Biochemist: Let's start with the surface this nanobody covers on its target, a bacterial cupin type-2 domain-containing protein. It is mostly strand, with exposed methionine, valine and leucine side chains, charged residues scattered among them, and loops at the edges. These are the two chains.
Target: MPSQRPGPRSARQPEVCRADAARVLMAGDEMARVYFWTDRLVFSVTEIPPGGRSSRDPGHKGADEVAYVIKGTLVIEFPKLQRWEHLGPGDAIVIPENQPHTAINPGGELAVSVWATAPQLGYEIEDLTGVPSPKGDS
Starting nanobody: QVQLQESGGGLVQAGGSLRLSCAASAAIFSSSIMGWYRQAPGKERAAAAAAISDNNPSAADSVKGRFTISRDNAKNTVYLQMNSLKPEDTAVYYCAAFGLGVDSPAYWGQGTQVTVSS

Modelled complex:
């Protein structure tokens, strides 16, 4: 929900976002399908090709971020902690606020993971795409 | 058998334009997010340049405003329009397709050379 809030009588309804309708963003070698970007949740599925890595995420004030690995191997590097965590299919991680991190695929197959950040990333999806969002998401 | 076929590369002067094309089979095109990666001389890995789903494009920060990705569903083809080219855009450009399903494979083209002279 970039910069907008629902009106006092907004009647939100359940929404389906089909995989081919998700908004695609790129961050380094990462391709992210963003399904929902609301004032309470950002939800996406990411794909990192073999040997690839995301751009460095600076971390998010006031938000937790979780990831769940669907396919392949995902390594998450935490430069402030001088740590990295290896995740395989079925593994999950929570990343607390203000933890810079980079997602890395050291393996030979596509790495696919689900990501959620709550309550939000603190910026607009337009800041990442350069393409205006459809108007009115309240 | 080649599943993605790039074309449109070549030599261009700085400030010029090129349009790359990537033709895919109908099956790959309909079930994948399509993207362009590039590998510059002396670099160890490709970096993403742009990607597109059916209804939205995205471009990497280094090329935003200069490169536009688009698709023609009737031709199962994705285009990369590259404008205001700079010598640092010199690279082999690879078309890639990443399947939407959990078990879907990734496909890569053979690459097309883009050389931008100063």
């Amino acid at each position: 929900m970039p910069s907008q809030r629902p009106g006092p009588r907004s009647a939100r309804q359940p929404e389906v976002c089909r995989a081919d309708a998700a908004r695609v963003l790129m961050a380094g070698d990462e391709m992210a399908r963003v399904y929902f970007w609301t004032d309470r949740l950002v939800f996406s599925v990411t794909e990192i090709p073999p040997g690839g890595r995301s751009s460095r995420d600076p971390g998010h004030k006031g938000a937790d971020e979780v990831a769940y690995v669907i396919k392949g191997t995902l390594v998450i590097e935490f430069p402030k902690l001088q740590r990295w965590e290896h995740l395989g299919p079925g593994d999950a991680i929570v990343i607390p606020e203000n933890q810079p991190h980079t997602a890395i695929n050291p393996g030979g197959e596509l790495a696919v993971s689900v990501w959620a950040t709550a309550p939000q990333l603190g910026y607009e999806i337009e800041d990442l795409t350069g393409v205006p969002s459809p108007k009115g998401d309240s | 058998q080649v599943q993605l076929q790039e074309s449109g590369g070549g030599l261009v002067q700085a400030g010029g334009s090129l349009r790359l094309s990537c033709a895919a089979s109908a099956a790959i095109f309909s079930s994948s997010i399509m993207g362009w990666y590039r590998q510059a001389p002396g670099k160890e890995r490709a970096a993403a340049a742009a990607a597109i789903s059916d209804n939205n494009p995205s471009a990497a920060d280094s090329v935003k405003g200069r490169f536009t990705i688009s698709r023609d569903n009737a031709k199962n083809t994705v285009y990369l329009q590259m404008n205001s080219l700079k010598p640092e855009d010199t690279a082999v450009y690879y078309c890639a397709a990443f399947g939407l399903g959990v078990d879907s494979p990734a496909y890569w083209g053979q690459g097309t050379q883009v050389t931008v002279s100063s």

Structural biologist: In the starting model, CDR2 runs along the target's Ala22 to Met26, using side chains to hydrogen-bond to the target's backbone. CDR3 puts Phe98 against the target's Met31 and Leu110, Leu100 against Ala19, and Val102 against Ile70. From the framework, Tyr37 hydrogen-bonds to the backbone of the target's Asp29, and Arg45 forms a salt bridge with that same aspartate. None of this is measured: the structures are computed, and every effect on binding is read from how a structure prediction model scores the interface.

Biochemist: The first step is F98L, in CDR3, where the phenylalanine lies on the target's Met31 and Leu110. Weaker or stronger: the binder with F98L?

Structural biologist: Weaker, by prediction, so the starting design remains the running best. Phe98 has two greasy partners on the target, while the model finds no dependable placement for Leu98. Leucine is smaller and lacks the aromatic ring, so it may fill this spot less well.

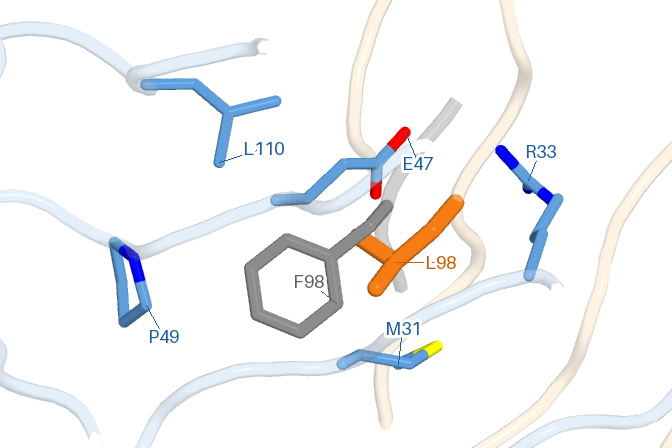
Close-up of F98L, with the old side chain in gray, the new one in orange and the target's Met31, Arg33, Glu47, Pro49 and Leu110 in blue. Here and below, any dashes link polar atoms that lie close in one sampled model; the text counts only contacts that most of the models share.

Biochemist: Next is N55G, at the tip of CDR2. Asn55 has no steady contact with the target. What happens to binding in the N55G variant?

Structural biologist: It likely goes down, and the starting design stays in place. The contacts don't explain this, since Asn55 wasn't holding on to anything, yet the glycine variant has no pose the model trusts. One possibility is that glycine, having no side chain, leaves the loop too flexible.

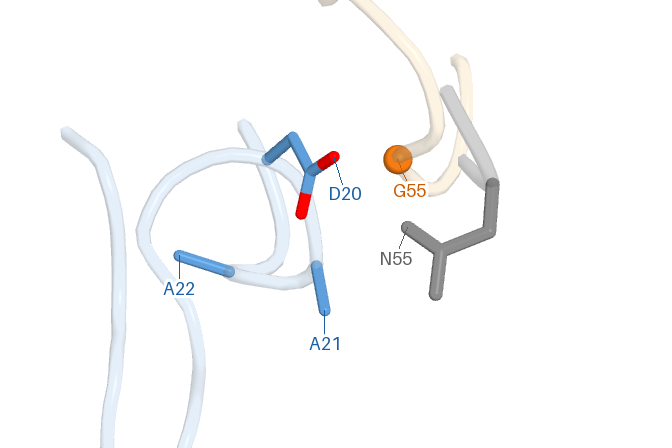
Close-up of N55G, the variant laid onto the earlier design's pose, near the target's Asp20, Ala21 and Ala22.

Biochemist: Step three is I52L, also in CDR2. Ile52 has no steady target contact in the starting model either. Any binding benefit from I52L?

Structural biologist: None. It's a predicted liability, and the running best is unchanged. Isoleucine and leucine are equally greasy and equal in size, differing only in where they branch. With no old contact to lose and no reliable new pose to read, the cause stays open.

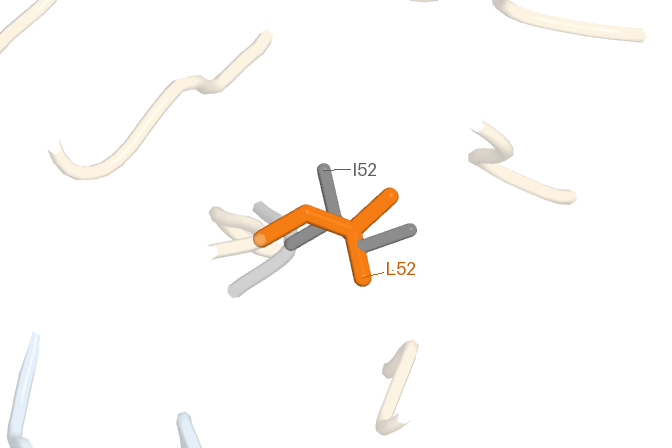
Close-up of I52L, the variant laid onto the earlier design's pose, with no target residue close enough to be drawn.

Biochemist: Then A51T, in CDR2, where the alanine rests on the target's Met26 and Met31. Describe the change in predicted affinity resulting from A51T.

Structural biologist: Predicted affinity falls, and the starting design is kept. Ala51 is small and nonpolar, which suits a position against two methionines. Threonine brings extra bulk and a polar hydroxyl, probably unwelcome there, and the model can't place it with any certainty.

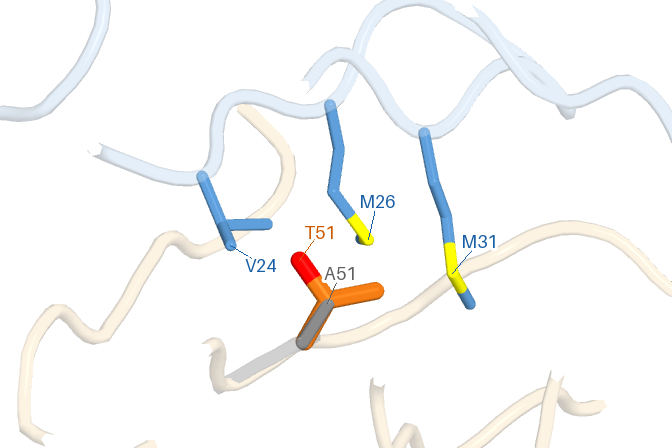
Close-up of A51T, the variant laid onto the earlier design's pose, near the target's Val24, Met26 and Met31.

Biochemist: Now N56L. Asn56, in CDR2, lies against the target's Arg23, and its side chain hydrogen-bonds to the backbone of Val24. With respect to the target, does the N56L variant of the binder bind more tightly than the running best?

Structural biologist: No; binding is predicted to be weaker, and the starting design holds. Leucine's side chain cannot hydrogen-bond, so the link to Val24's backbone has no replacement. That loss is the likely reason, although the variant's own pose is too uncertain to confirm it.

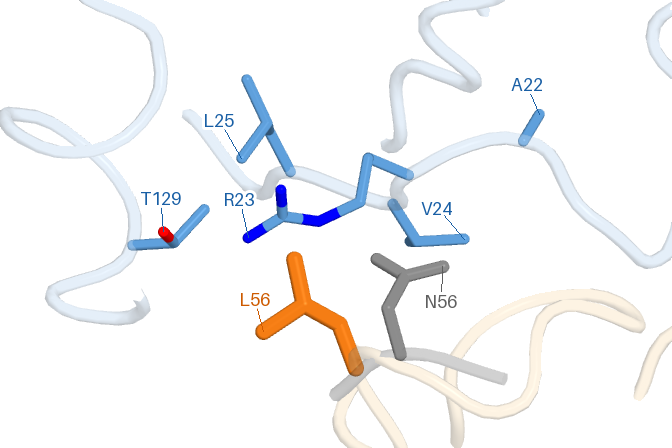
Close-up of N56L, with the target's Ala22, Arg23, Val24, Leu25 and Thr129.

Biochemist: One position before Ala51 is Ala50, which makes only slight contact with the target's Met26. The change is A50T. We are trying to decide which designs to keep, so may I ask whether the A50T variant of the binder should bind the target worse than the running best?

Structural biologist: Yes, worse than the reference, according to the model, so the starting design carries on. Threonine is again larger and more polar than alanine, and this stretch of CDR2 faces methionines. That is an inference, because Thr50 has no trustworthy pose.

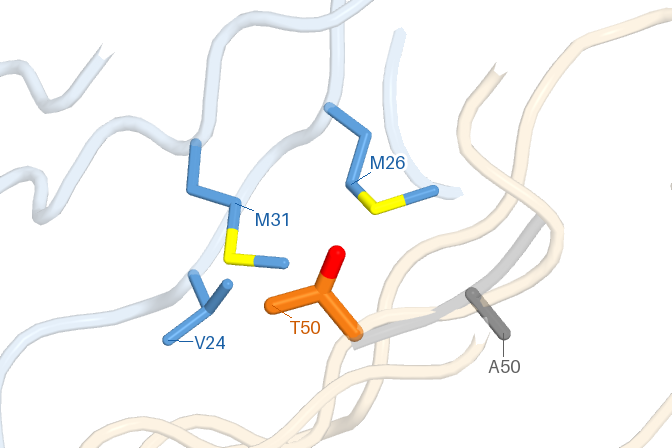
Close-up of A50T, the variant laid onto the earlier design's pose, near the target's Val24, Met26 and Met31.

Biochemist: Step seven joins two changes, S58T/F98L. Ser58, in CDR2, hydrogen-bonds through its side chain to the backbone of the target's Val24 and Met26 and lies on Leu25. Phe98 is as before. Weaker or stronger: the binder with S58T/F98L?

Structural biologist: Weaker, as modelled, and the starting design is still the running best. Neither new side chain gets a reliable placement. F98L also lowered the prediction by itself on this background, so it may be what hurts here, but S58T has not been tried alone and can't be judged.

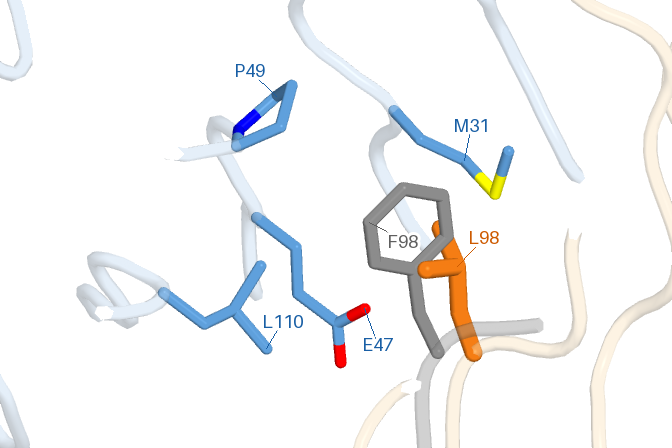
Close-up of the F98L change in S58T/F98L, with the target's Met31, Glu47, Pro49 and Leu110.

Biochemist: Back to the tip of CDR2 with N55S, at the same contact-free asparagine. What happens to binding in the N55S variant?

Structural biologist: It likely goes down, so the starting design stays. Serine is small and polar, yet it does no better than glycine did in direction: both rank below asparagine. Perhaps the asparagine side chain helps the loop keep its shape, but no contact with the target shows that.

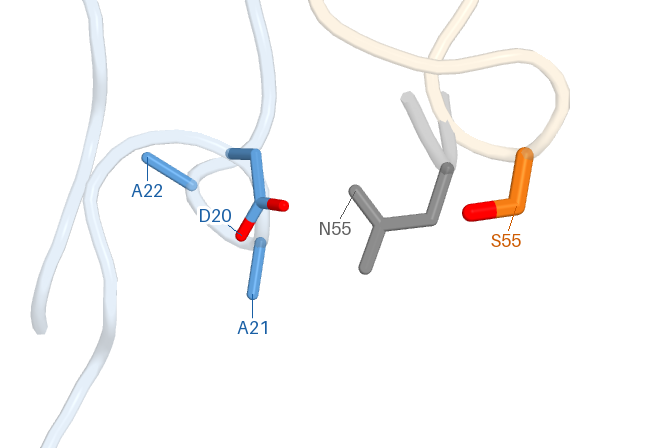
Close-up of N55S, with the target's Asp20, Ala21 and Ala22.

Biochemist: Two residues along is Pro57, again without a steady target contact. The change is P57T. Any binding benefit from P57T?

Structural biologist: Yes, a predicted benefit, and P57T becomes the running best. Thr57 itself only grazes the target's Val24. More happens around it: Ala50 now reaches Met31, and Ile52 gains Asp20 and Val24. In exchange, Ile33 lets go of Val24, and Arg45 moves off the target's Arg53, a neighbor of like charge. Swapping proline's rigid ring for threonine may let CDR2 settle more closely.

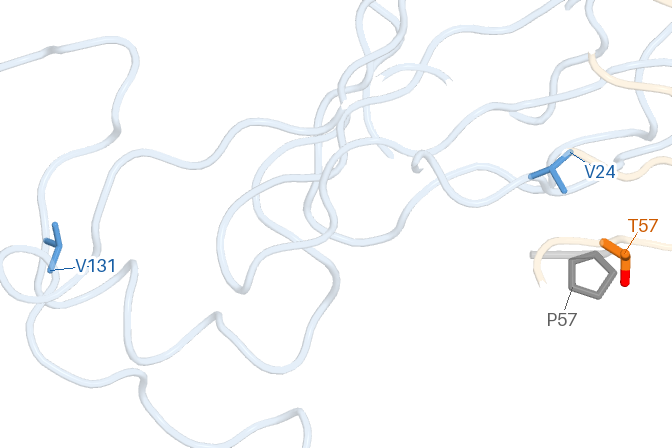
Close-up of P57T, with the target's Val24 and Val131.

Biochemist: On that new background comes S58G/F98Y. Ser58 now touches the target's Val24 and Leu25 and hydrogen-bonds to Met26's backbone, while Phe98 touches Met31, Pro49 and Leu110. Describe the change in predicted affinity resulting from S58G/F98Y.

Structural biologist: Predicted affinity falls, and by a large margin; the P57T design is retained. Glycine has no side chain with which to keep the hydrogen bond to Met26, which probably costs something. Tyrosine's added hydroxyl may matter too, but the two changes came together, so the blame can't be divided.

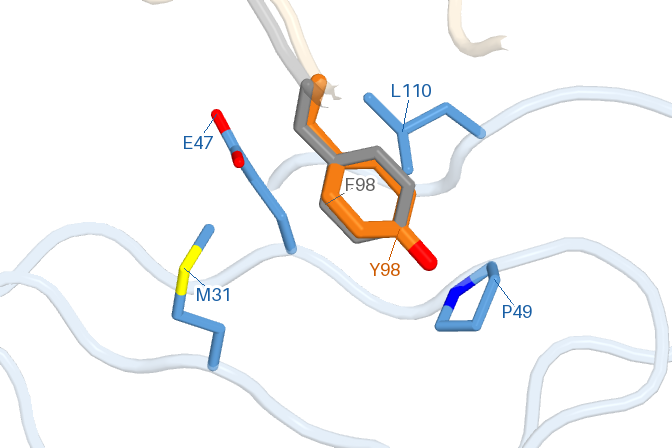
Close-up of the F98Y change in S58G/F98Y, with the target's Met31, Glu47, Pro49 and Leu110.

Biochemist: I52L comes up again, this time with Thr57 in place. Ile52 now lies on the target's Asp20, Val24 and Arg33. With respect to the target, does the I52L variant of the binder bind more tightly than the running best?

Structural biologist: No, binding is essentially unchanged in the prediction, so the P57T design remains the reference. Leu52 keeps Asp20 and Val24 but gives up Arg33, while Asn56 gains Val24 and Ser58 gains Met26. Two greasy side chains of equal size seem interchangeable here, unlike on the starting background.

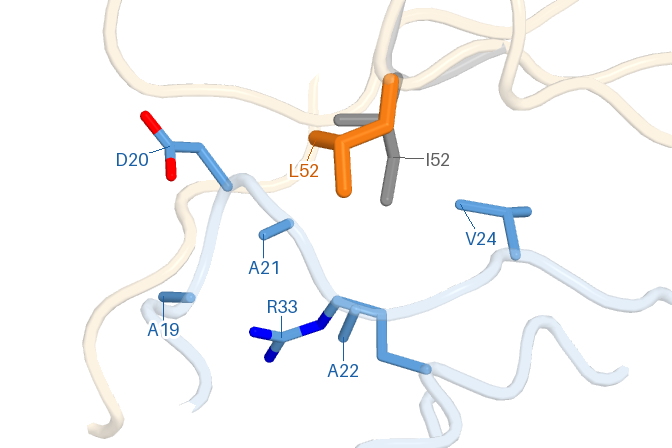
Close-up of I52L on the P57T background, with the target's Ala19, Asp20, Ala21, Ala22, Val24 and Arg33.

Biochemist: Next, I52L/F98L, also built on the P57T design. We are trying to decide which designs to keep, so may I ask whether the I52L/F98L variant of the binder should bind the target worse than the running best?

Structural biologist: No, it should bind better, and the predicted gain is large. The running best now carries I52L, P57T and F98L. Leu98 keeps the target's Met31 and picks up Glu47, giving up Pro49 and Leu110. Leu52 rests on Arg33 alone, and Ile33 regains Val24. I52L made no real difference by itself on this background, so F98L, or the pairing, seems to matter more. F98L alone was never tried here, so that stays unsettled.

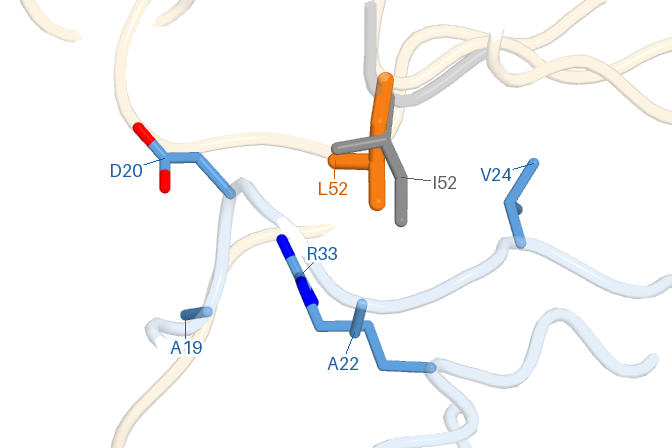
Close-up of the I52L change in I52L/F98L, the old binder laid onto the new pose, with the target's Ala19, Asp20, Ala22, Val24 and Arg33.

Biochemist: Now S104G, late in CDR3. Ser104 uses its backbone, not its side chain, to hydrogen-bond to the target's Lys71. Weaker or stronger: the binder with S104G?

Structural biologist: Neither, as far as the model can tell, and the running best stands. Glycine still has the backbone that makes the bond to Lys71, which probably explains the tolerance. Elsewhere, Gly99 gains a backbone hydrogen bond to the target's Glu47, and Val102 loses its contact with Ile70.

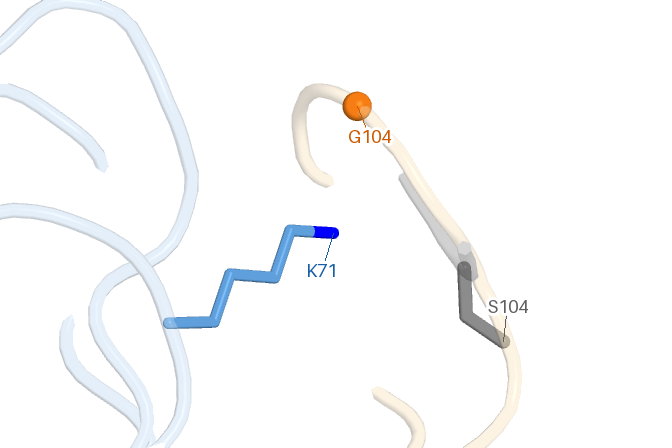
Close-up of S104G, the old binder laid onto the new pose, with the target's Lys71.

Biochemist: The following step is N56K/A59I, both in CDR2. Asn56 hydrogen-bonds to the backbone of the target's Ala22 and Val24 and lies on Arg23. Ala59 has only light contact with Met26, Thr129 and Val131. What happens to binding in the N56K/A59I variant?

Structural biologist: It likely goes down, and steeply, so the running best is kept. Lysine would bring a positive charge close to the target's Arg23, also positive, a plausible source of trouble. Isoleucine is also much bulkier than alanine. Neither was tested separately, and neither has a dependable pose.

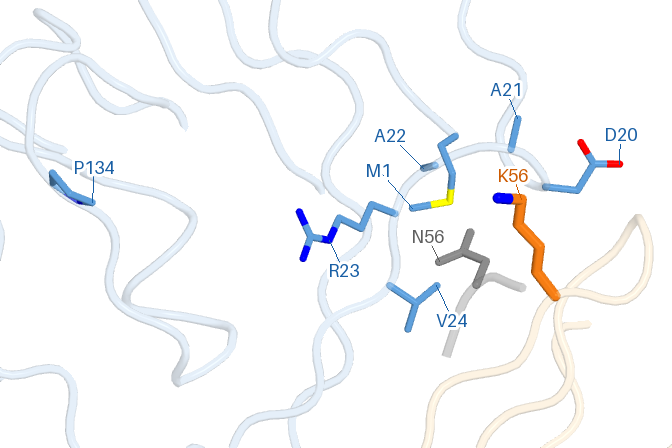
Close-up of the N56K change in N56K/A59I, with the target's Met1, Asp20, Ala21, Ala22, Arg23, Val24 and Pro134.

Biochemist: And S58T, now by itself. Ser58 lies on the target's Val24, Leu25 and Met26, and its side chain hydrogen-bonds to Met26's backbone. Any binding benefit from S58T?

Structural biologist: Yes, a predicted benefit, and S58T joins the running best. Thr58 keeps every contact serine had, including that hydrogen bond; the only loss nearby is Ala50's touch on Met26. Threonine retains the hydroxyl and adds a methyl group, which may suit these greasy neighbors.

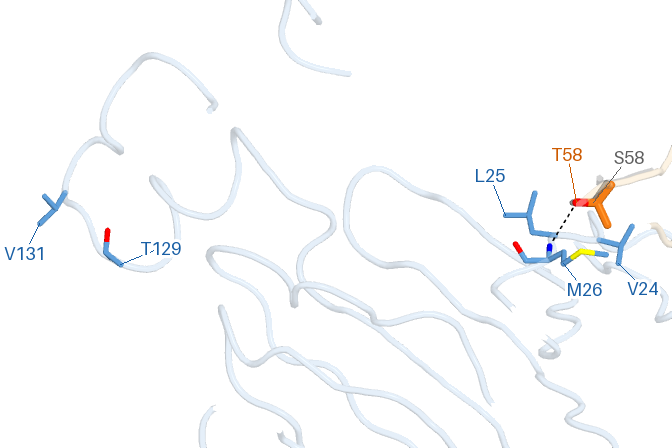
Close-up of S58T, with the target's Val24, Leu25, Met26, Thr129 and Val131.

Biochemist: So which design is the overall best, and how does it compare with the start?

Structural biologist: It is the one carrying I52L, P57T, S58T and F98L. It is predicted to bind far better than the starting nanobody, and the model places its interface with confidence. Whether it binds in reality is unknown.
Final nanobody: QVQLQESGGGLVQAGGSLRLSCAASAAIFSSSIMGWYRQAPGKERAAAAAALSDNNTTAADSVKGRFTISRDNAKNTVYLQMNSLKPEDTAVYYCAALGLGVDSPAYWGQGTQVTVSS

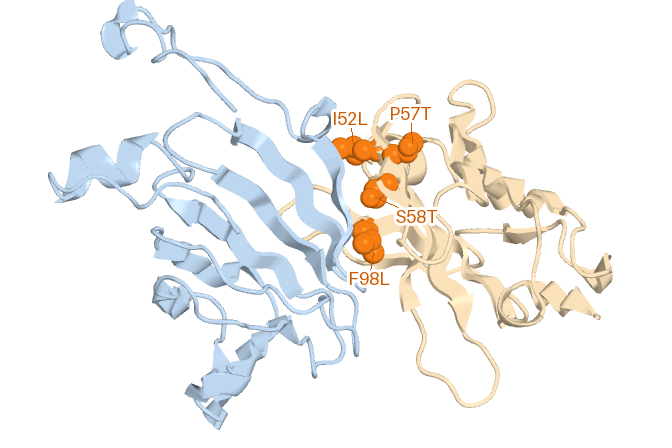
The whole final complex, with the target in pale blue, the binder in pale orange and the side chains that differ from the start as orange spheres.

Biochemist: What, then, does this target want from a binder?

Structural biologist: The predictions favor a CDR2 that lies close along the target's Asp20 to Met26. Position 56 wants a neutral side chain that can hydrogen-bond to the backbone of Ala22 and Val24. Asparagine does this; leucine ranks worse, and lysine fails in company with A59I. Position 58 favors threonine over serine once the loop is reworked, combining a hydroxyl for Met26's backbone with some greasy surface. Glycine there is suspect, though it was only tried beside F98Y.

Biochemist: And the rest of that loop?

Structural biologist: Keep 50 and 51 small and nonpolar near Met26 and Met31, since threonine ranks worse at both. Keep asparagine at 55, even though its role is unclear. Threonine beats proline at 57. Position 52 wants a greasy side chain, with leucine and isoleucine about equal once Thr57 is present.

Biochemist: What about CDR3 and the framework?

Structural biologist: Position 98 needs a greasy side chain against Met31. Phenylalanine is favored on the starting background, whereas leucine belongs to the much better design that has Thr57 and Leu52. Tyrosine is doubtful, again because it was tested only in a pair. Position 104 tolerates glycine, as its backbone does the work. Ile33, Tyr37, Arg45, Leu100, Val102 and Trp108 also touch the target in the final model, but none was varied, so keeping them is simply the cautious choice.

Biochemist: And the broader lesson?

Structural biologist: Avoid polar bulk against the methionines, extra positive charge beside Arg23, and the loss of side chains that hydrogen-bond to the target's backbone. Also, retest changes when the background shifts: I52L and F98L each rank worse on the starting design, yet together they are predicted to help greatly once Thr57 is in place.